Designing an antibody Fv against a DUF4242 domain-containing protein from Bosea

The starting design is an antibody Fv, with a heavy chain (HC) and a light chain (LC), set against a DUF4242 domain-containing protein from an unclassified Bosea. The structures and the effect of each swap are computed predictions, not measurements.

Target: MLVRLDRATLKRMKRDARVVFPGVCHAQALEAMARGLGASSFNELRDFGRNYGAILWDSDDSEADKFLRIRGASAQPGGLANLVKGHVIDHEAVPGFDVWIRASGARAGANCVK

Starting design: VH: QVQLQQSGPELVRPGVSVKISCKGSGYSSKMDSMHWVKQSHAKSLEWIGVFSLYDDDTNYNQKFKGRATMTVDKSSSTAYMELARLTSEDSAIYYCARMFPHFYTGTWKSYWGQGTSVTVSS VL: DIVLTQSPASLAVSLGQRATISCRASESLSKKGSNLLNWFQQKPGQPPKLLISAASKLASGVPARFIGSGSGTDFSLNIHPVEEDDTAMYFCQQYNKLPLTFGGGTKLEIK

Structure prediction before any mutation:
């Protein structure tokens, strides 16, 4: 899913990270969020926001959980899913996404998943 | 900064294949698609195809289908394009390119490799 | 395939004047209220650089003197005022459907 990373969304997600990732300092909560979303660091997550306005998330919390476990902490149940709720972007709202970013283009059934 | 680094010039005989590499940096591969473009000496541009890291699939221009093969090594962030059964008409500069939207401004960003010169001589 | 026809093939323009480059598509590039046409600039020895997307939206870092306009099948790129650094090839390129296609290019020279 595409997760929104505009300034307002990042601000809200930064606040919510303290709730979702308890037992660590705020900076570590931000790093856990970033790694869970597929960035290597919080700075890289901000770069996705500047460059794309979004990040692609595969719904996998494992990198966030790994970061927290090493530090003796764990995420709240539902973790990243609760943090990103309401911040998902419809990629169909961007004209040309289907021919520049997707190989399938606009053709229905042209690339069947096996 | 996004940089695409392509492999160096190729001088080959007719009938062989060439494999061109294109290395990216600083990006998640899941949000990327790599396009390949041929530019002949007449300056015309032809789209060869796309490898989409978003849907993990390919689409080829029919003119190149069966001769061009695009692959990606995700661990090294390197895309490859192999063109088979070369003729003198394949002598050109080959580019890799990325193009993606900013989801809020609606503007697009474009990044191109420096190009790889392929010369097919008999 | 969508065919893009550019005109003129070349033009020479005095410094400070206006350059106008046309691109005509063999079918409409309109999709959901957007016109899916790019303009690229290519300086000698360099790869293409995006100037304009969606027919009229300026790409990041591109000066406002580059103005894209048009809709449907008829598009133009205007450069005003023309500067010495504008000596290049200019290509239109459609992204309405695959395969992606380019215009034949227009060479701009400064007199």
């Amino acid at each position: 899913m595409l997760v929104r990373l505009d300034r307002a969304t990042l601000k809200r997600m930064k606040r919510d990270a303290r709730v979702v990732f308890p037992g660590v300092c705020h900076a570590q909560a931000l790093e856990a969020m970033a790694r869970g979303l597929g960035a290597s660091s919080f700075n890289e997550l901000r770069d996705f926001g500047r460059n794309y306005g979004a990040i692609l998330w595969d719904s996998d919390d494992s990198e966030a959980d790994k970061f927290l476990r090493i530090r003796g902490a764990s995420a709240q149940p539902g973790g990243l899913a609760n943090l990103v709720k309401g911040h998902v972007i419809d990629h169909e709202a961007v004209p040309g996404f289907d021919v520049w970013i997707r190989a399938s283009g606009a053709r229905a059934g042209a690339n069947c998943v096996k | 900064q996004v940089q695409l680094q392509q492999s160096g010039p190729e001088l080959v005989r007719p009938g062989v294949s060439v494999k061109i590499s294109c290395k990216g940096s600083g990006y998640s591969s899941k949000m990327d698609s790599m396009h390949w473009v041929k530019q002949s000496h007449a300056k015309s541009l032809e789209w060869i195809g796309v490898f989409s890291l978003y849907d993990d699939d390919t689409n080829y221009n029919q003119k190149f289908k069966g001769r061009a093969t695009m692959t990606v090594d995700k661990s090294s962030s390197t895309a490859y394009m192999e063109l088979a059964r070369l003729t003198s008409e394949d002598s050109a500069i080959y580019y890799c390119a990325r193009m993606f939207p900013h989801f809020y401004t609606g503007t697009w960003k474009s990044y191109w490799g420096q190009g790889t010169s392929v010369t097919v001589s008999s | 395939d969508i065919v893009l026809t550019q005109s003129p093939a070349s033009l020479a323009v005095s410094l400070g004047q206006r350059a106008t480059i046309s691109c005509r598509a063999s079918e409409s590039l309109s999709k959901k209220g957007s016109n899916l046409l790019n303009w690229f600039q290519q300086k000698p020895g360099q790869p293409p650089k995006l100037l304009i997307s969606a027919a009229s939206k300026l790409a990041s870092g591109v000066p406002a003197r580059f103005i894209g306009s048009g809709s449907g099948t008829d598009f133009s790129l205007n450069i005003h005022p023309v500067e010495e650094d504008d000596t290049a090839m200019y290509f239109c390129q459609q992204y309405n459907k695959l395969p992606l296609t380019f215009g034949g290019g227009t060479k701009l020279e400064i007199k």

Numbering is sequential along each chain. Binder residues are marked HC or LC, and unmarked residues are the target's. The third HC loop lays HC F103 against L2, Y52, A54, V94 and F97, with a backbone hydrogen bond to Y52. Target W100 sits among HC H35, HC M99, HC W108 and the third LC loop. HC M31 rests on the patch around F48 and Y52, while the second HC loop follows I101 through S104.

1. What happens with N to D at LC position 96? Prediction: the design ranks about level with the start, which remains the running best. Either side chain only grazes V99, so the added negative charge probably has little to act on.

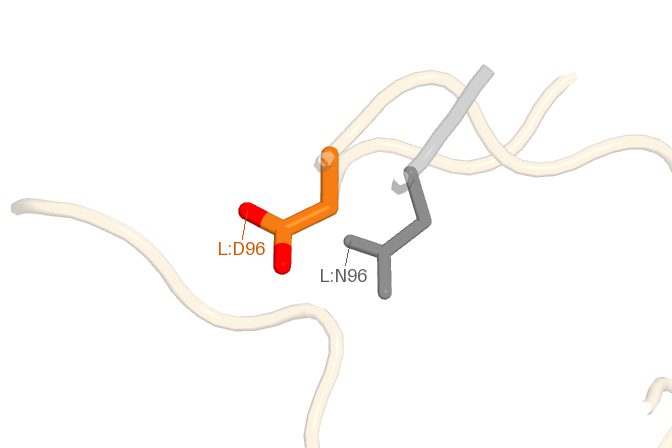
N to D at LC position 96, with the old side chain gray and the new one orange; target residues, blue in these close-ups, are too distant to appear here. These views use one predicted model apiece and draw its polar contacts as dashes; a bond that most other predictions lack is treated as absent in the text.

2. How does D to L at HC position 57 fare? Prediction: no real change, and the swap is not kept. Aspartate only brushes A103, whereas leucine lies against S104, N111 and C112. Elsewhere, HC M31 loses F48 and Y52 while HC Y27 picks up F48, so the changes may cancel out.

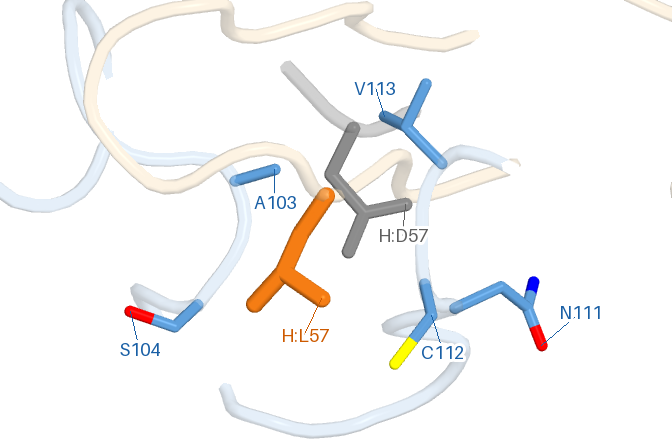
D to L at HC position 57, with target A103, S104, N111 and C112.

3. What comes of combining D to E at HC position 57, F to W at HC position 103 and L to R at LC position 36? Prediction: the design ranks lower and is dropped. It cannot be placed reliably on the target, so its contacts are unknown. Tryptophan may crowd the largely nonpolar site of HC F103, or arginine may suit P95 less well than LC L36 does, but no swap can be singled out.

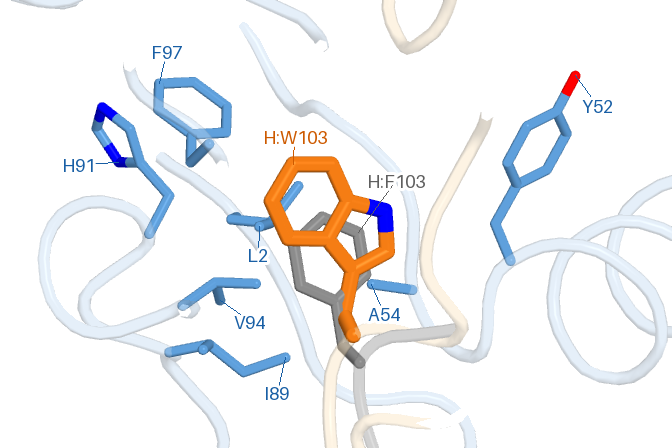
F to W at HC position 103, with target L2, Y52, A54, V94 and F97.

4. What does D to G at HC position 57 do? Prediction: the ranking holds steady, and aspartate stays. Glycine skims A103 just as aspartate does, and HC Y104 loses its hydrogen bond to the G53 backbone. The acidic side chain appears to contribute little.

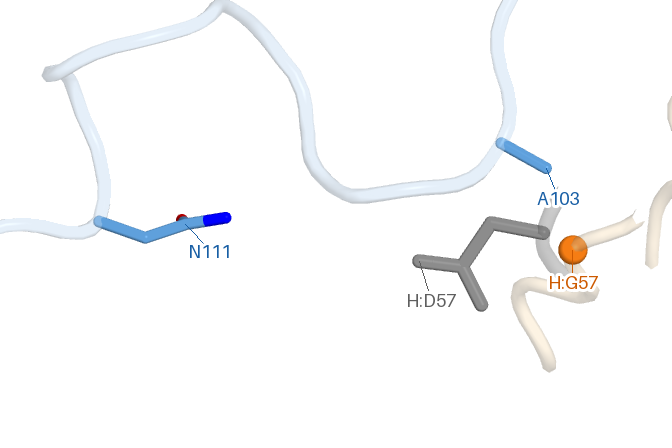
D to G at HC position 57, with target A103 and N111.

5. What is the effect of Y to N at HC position 27? Prediction: it is expected neither to help nor to hurt, and is set aside. Tyrosine leans on Y52, while asparagine finds no lasting partner. The salt bridge from HC K30 to D58 also goes, suggesting that both contacts are dispensable.

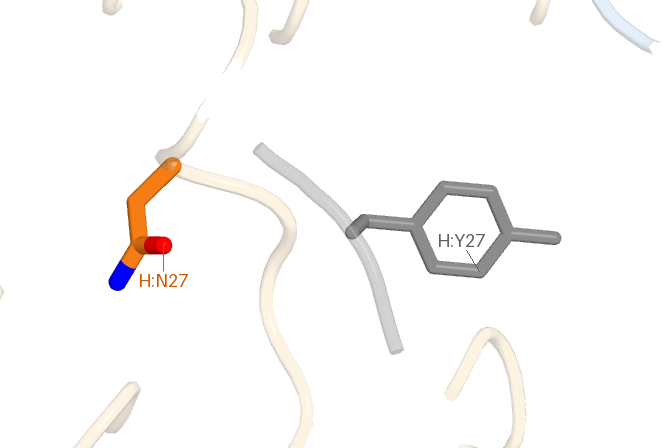
Y to N at HC position 27, with the old binder overlaid on the new pose and no target residue near enough to draw.

6. How does a design rank with D to I at HC position 57, L to M at LC position 36 and Y to I at LC position 95? Prediction: about the same, so none is carried forward. HC I57 reaches S104 and LC M36 keeps the contact with P95, but LC I95 gives up tyrosine's packing on G96, V99 and W100, only grazing V99. The binder shifts, bringing HC F100 onto N51 and LC L98 onto A103, which may compensate.

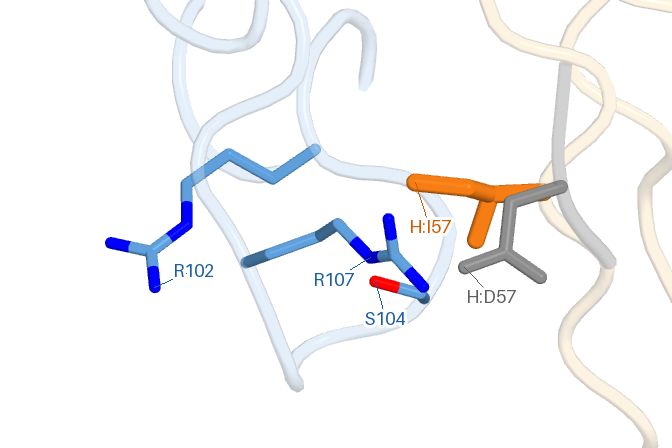
D to I at HC position 57, with target R102, S104 and R107 and the old binder overlaid on the new pose.

7. What follows from S to R at HC position 33, M to V at HC position 99 and K to T at LC position 31? Prediction: the set is expected to hurt and is discarded. No dependable pose emerges. In the running best, HC S33 hydrogen-bonds to the I101 backbone, HC M99 touches W100, and LC K31 has no steady partner. Arginine may not fit in serine's space, and valine may fall short of W100, though the effects cannot be separated.

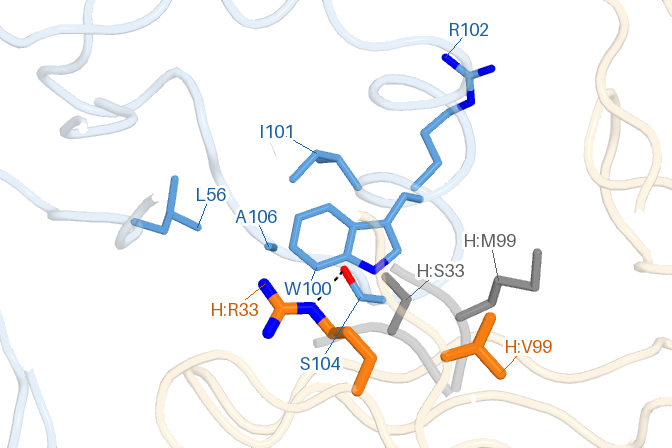
S to R at HC position 33 and M to V at HC position 99, with target L56, W100, I101 and R102.

8. What about K to H at LC position 32? Prediction: essentially neutral, so lysine remains. Its glancing contact with E92 disappears with histidine, and HC M31 slips off F48 and L56. None of these contacts seems decisive here.

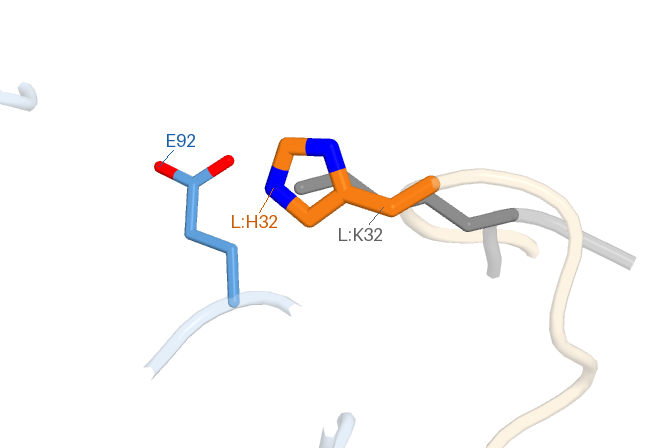
K to H at LC position 32, with target E92.

9. How does Y to T at HC position 104 fare? Prediction: the design ranks higher and becomes the running best. Tyrosine hydrogen-bonds to R4 and the backbones of L5 and G53; threonine keeps only the packing against R4 and D6. Meanwhile HC M31 gains L2, HC H102 gains G53, and HC K30 loses its salt bridge. The smaller residue may let its neighbors settle more closely, outweighing the lost bonds.

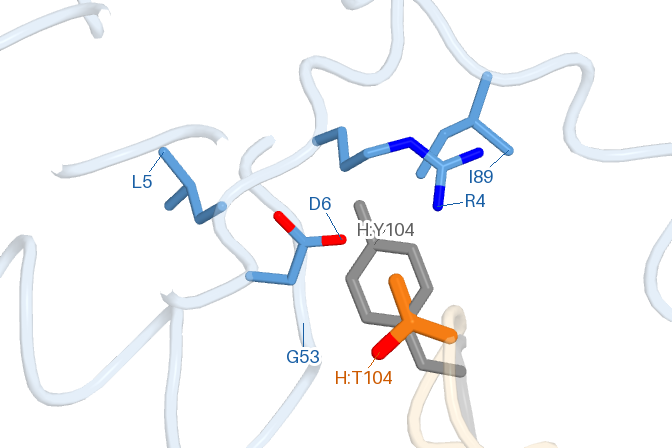
Y to T at HC position 104, with target R4, L5, D6 and G53.

10. What does H to L at HC position 102 do? Prediction: it is predicted to destabilize the complex, so histidine stays. Histidine hydrogen-bonds to the backbones of G49 and R50 and rests against Y52 and G53. Leucine retains only Y52, the binder shifts, and HC M31 leaves L2, F48 and Y52. The backbone of this target helix probably favors a polar partner, which leucine cannot supply.

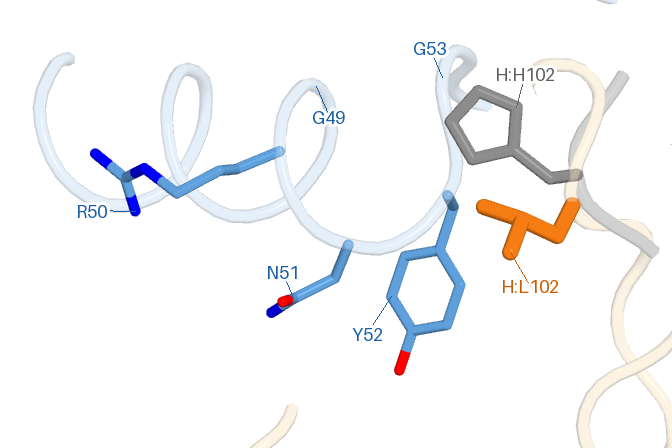
H to L at HC position 102, with target G49, R50, N51, Y52 and G53.

11. What happens with M to H at HC position 99? Prediction: no appreciable difference, and the running best keeps methionine. Both side chains lie against W100 without a hydrogen bond, so histidine seems simply to replace one packing surface with another.

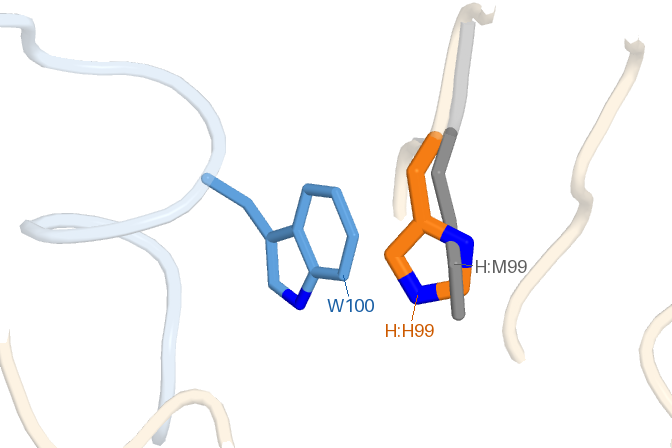
M to H at HC position 99, with target W100.

12. What is the effect of K to M at LC position 31? Prediction: the design is expected to be a weaker binder and is dropped. Lysine lightly touches P95 and D98, while methionine makes no steady contact; HC D55 also loses a hydrogen bond to S104. Such faint local contacts explain little, but a positive charge could attract acidic D98 even without close packing.

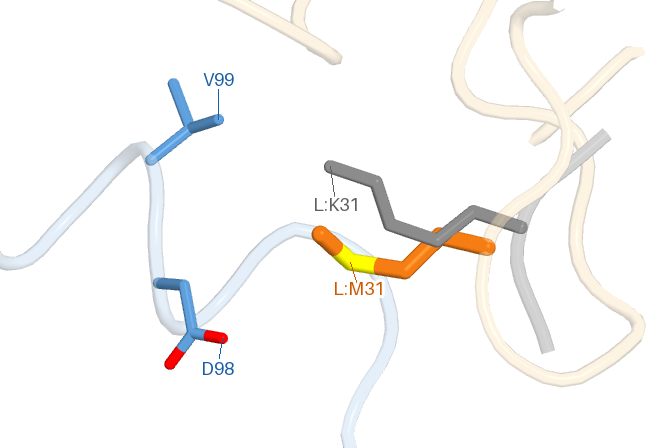
K to M at LC position 31, with target D98 and V99.

13. What comes of S to L at position 29, D to K at position 57 and P to F at position 101, all in HC? Prediction: a predicted gain, and all three enter the running best. HC L29 loses serine's contact with F48, and HC K57 only brushes R102 and A103. HC F101 keeps proline's contact with V94 and exchanges I101 for F97. Elsewhere, the HC S28 backbone gains a hydrogen bond to Y52. An aromatic ring plausibly suits the nonpolar V94 and F97 patch, but no swap is tested alone, so the credit belongs to the set.

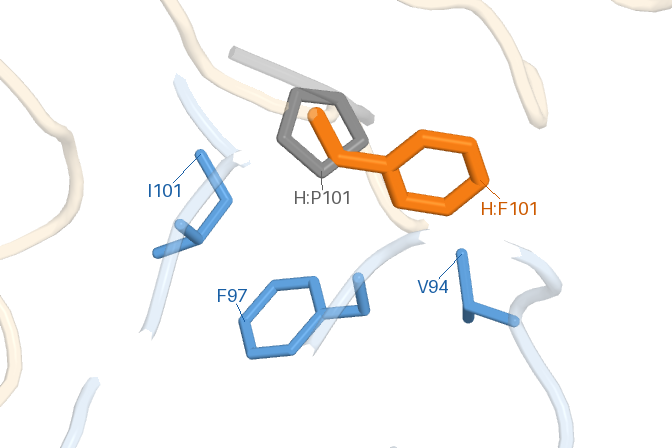
P to F at HC position 101, with target V94, F97 and I101.

14. How does L to F at LC position 36 fare? Prediction: a predicted loss, so leucine is retained. Phenylalanine keeps P95 and adds G96, yet the salt bridges from HC D55 to R102 and from LC D1 to R107 disappear. The bulkier ring may disturb the fit elsewhere while gaining contact locally.

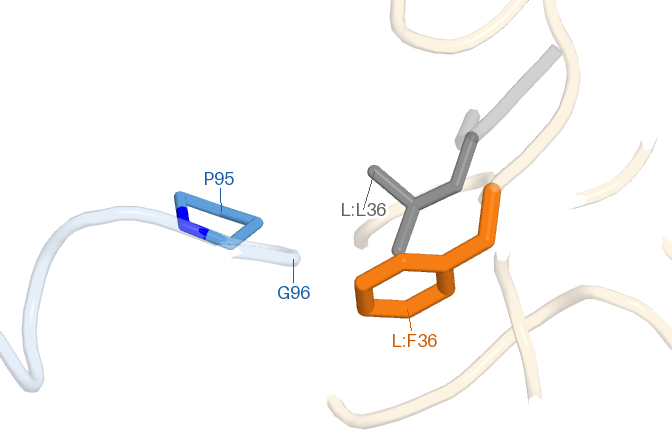
L to F at LC position 36, with target P95 and G96.

15. What does M to H at HC position 99 do in the present running best? Prediction: it is predicted to stabilize the complex and is kept. Histidine packs against W100 as methionine does, and now also hydrogen-bonds to it. LC N38 comes into contact with W100 as LC Q93 and LC L100 let go. Since this swap is neutral in design 11, the swaps from design 13 probably set up a geometry that allows the bond.

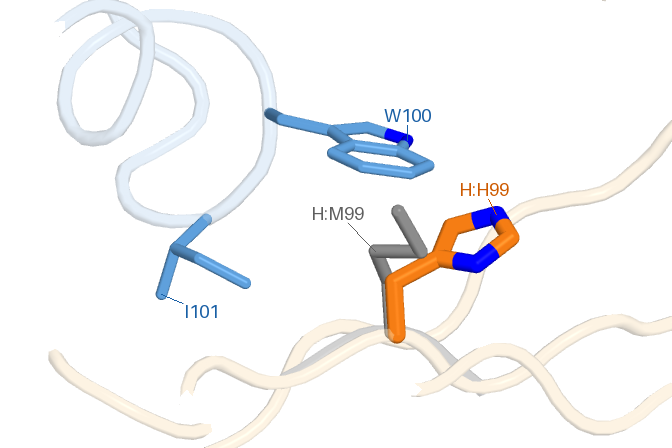
M to H at HC position 99, with target W100 and I101.

Design 15 is the best overall and ranks far higher than the start, with a confidently predicted interface. Its swaps are all in HC: S to L at position 29, D to K at position 57, M to H at position 99, P to F at position 101 and Y to T at position 104.

Final design: VH: QVQLQQSGPELVRPGVSVKISCKGSGYSLKMDSMHWVKQSHAKSLEWIGVFSLYDDKTNYNQKFKGRATMTVDKSSSTAYMELARLTSEDSAIYYCARHFFHFTTGTWKSYWGQGTSVTVSS VL: DIVLTQSPASLAVSLGQRATISCRASESLSKKGSNLLNWFQQKPGQPPKLLISAASKLASGVPARFIGSGSGTDFSLNIHPVEEDDTAMYFCQQYNKLPLTFGGGTKLEIK

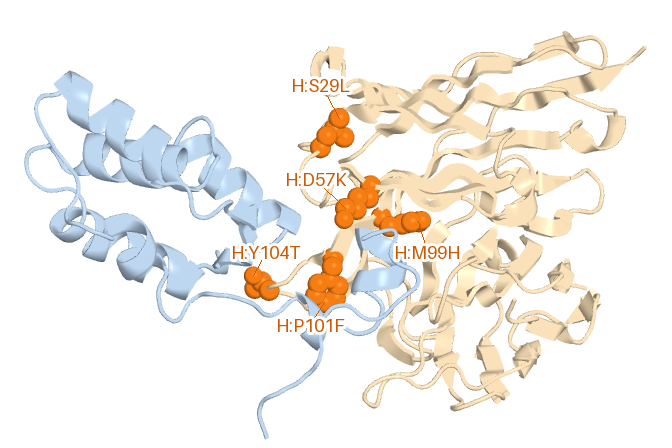
The whole final complex, with the target pale blue, the binder pale orange and the side chains that differ from the start as orange spheres.

The predictions favor an interface centered on the third HC loop. Aromatic HC F101, HC F103 and HC W108 cover V94 and F97, while compact threonine is preferred to tyrosine at HC position 104. Histidine suits HC position 102, where it bonds to the R50 backbone, and HC position 99, where it bonds to W100 once the swaps of design 13 are present. Polar HC S33, HC H35, HC S52 and HC N59 hold the target backbone from W100 to A103, though none is tested alone. Lysine is favored at LC position 31, which ends in a salt bridge with D98, whereas HC position 57 tolerates varied side chains.

The predictions disfavor leucine at HC position 102, uncharged methionine at LC position 31 and bulky phenylalanine at LC position 36. They also suggest caution with larger residues at HC positions 33 and 103, although that evidence comes only from combined swaps.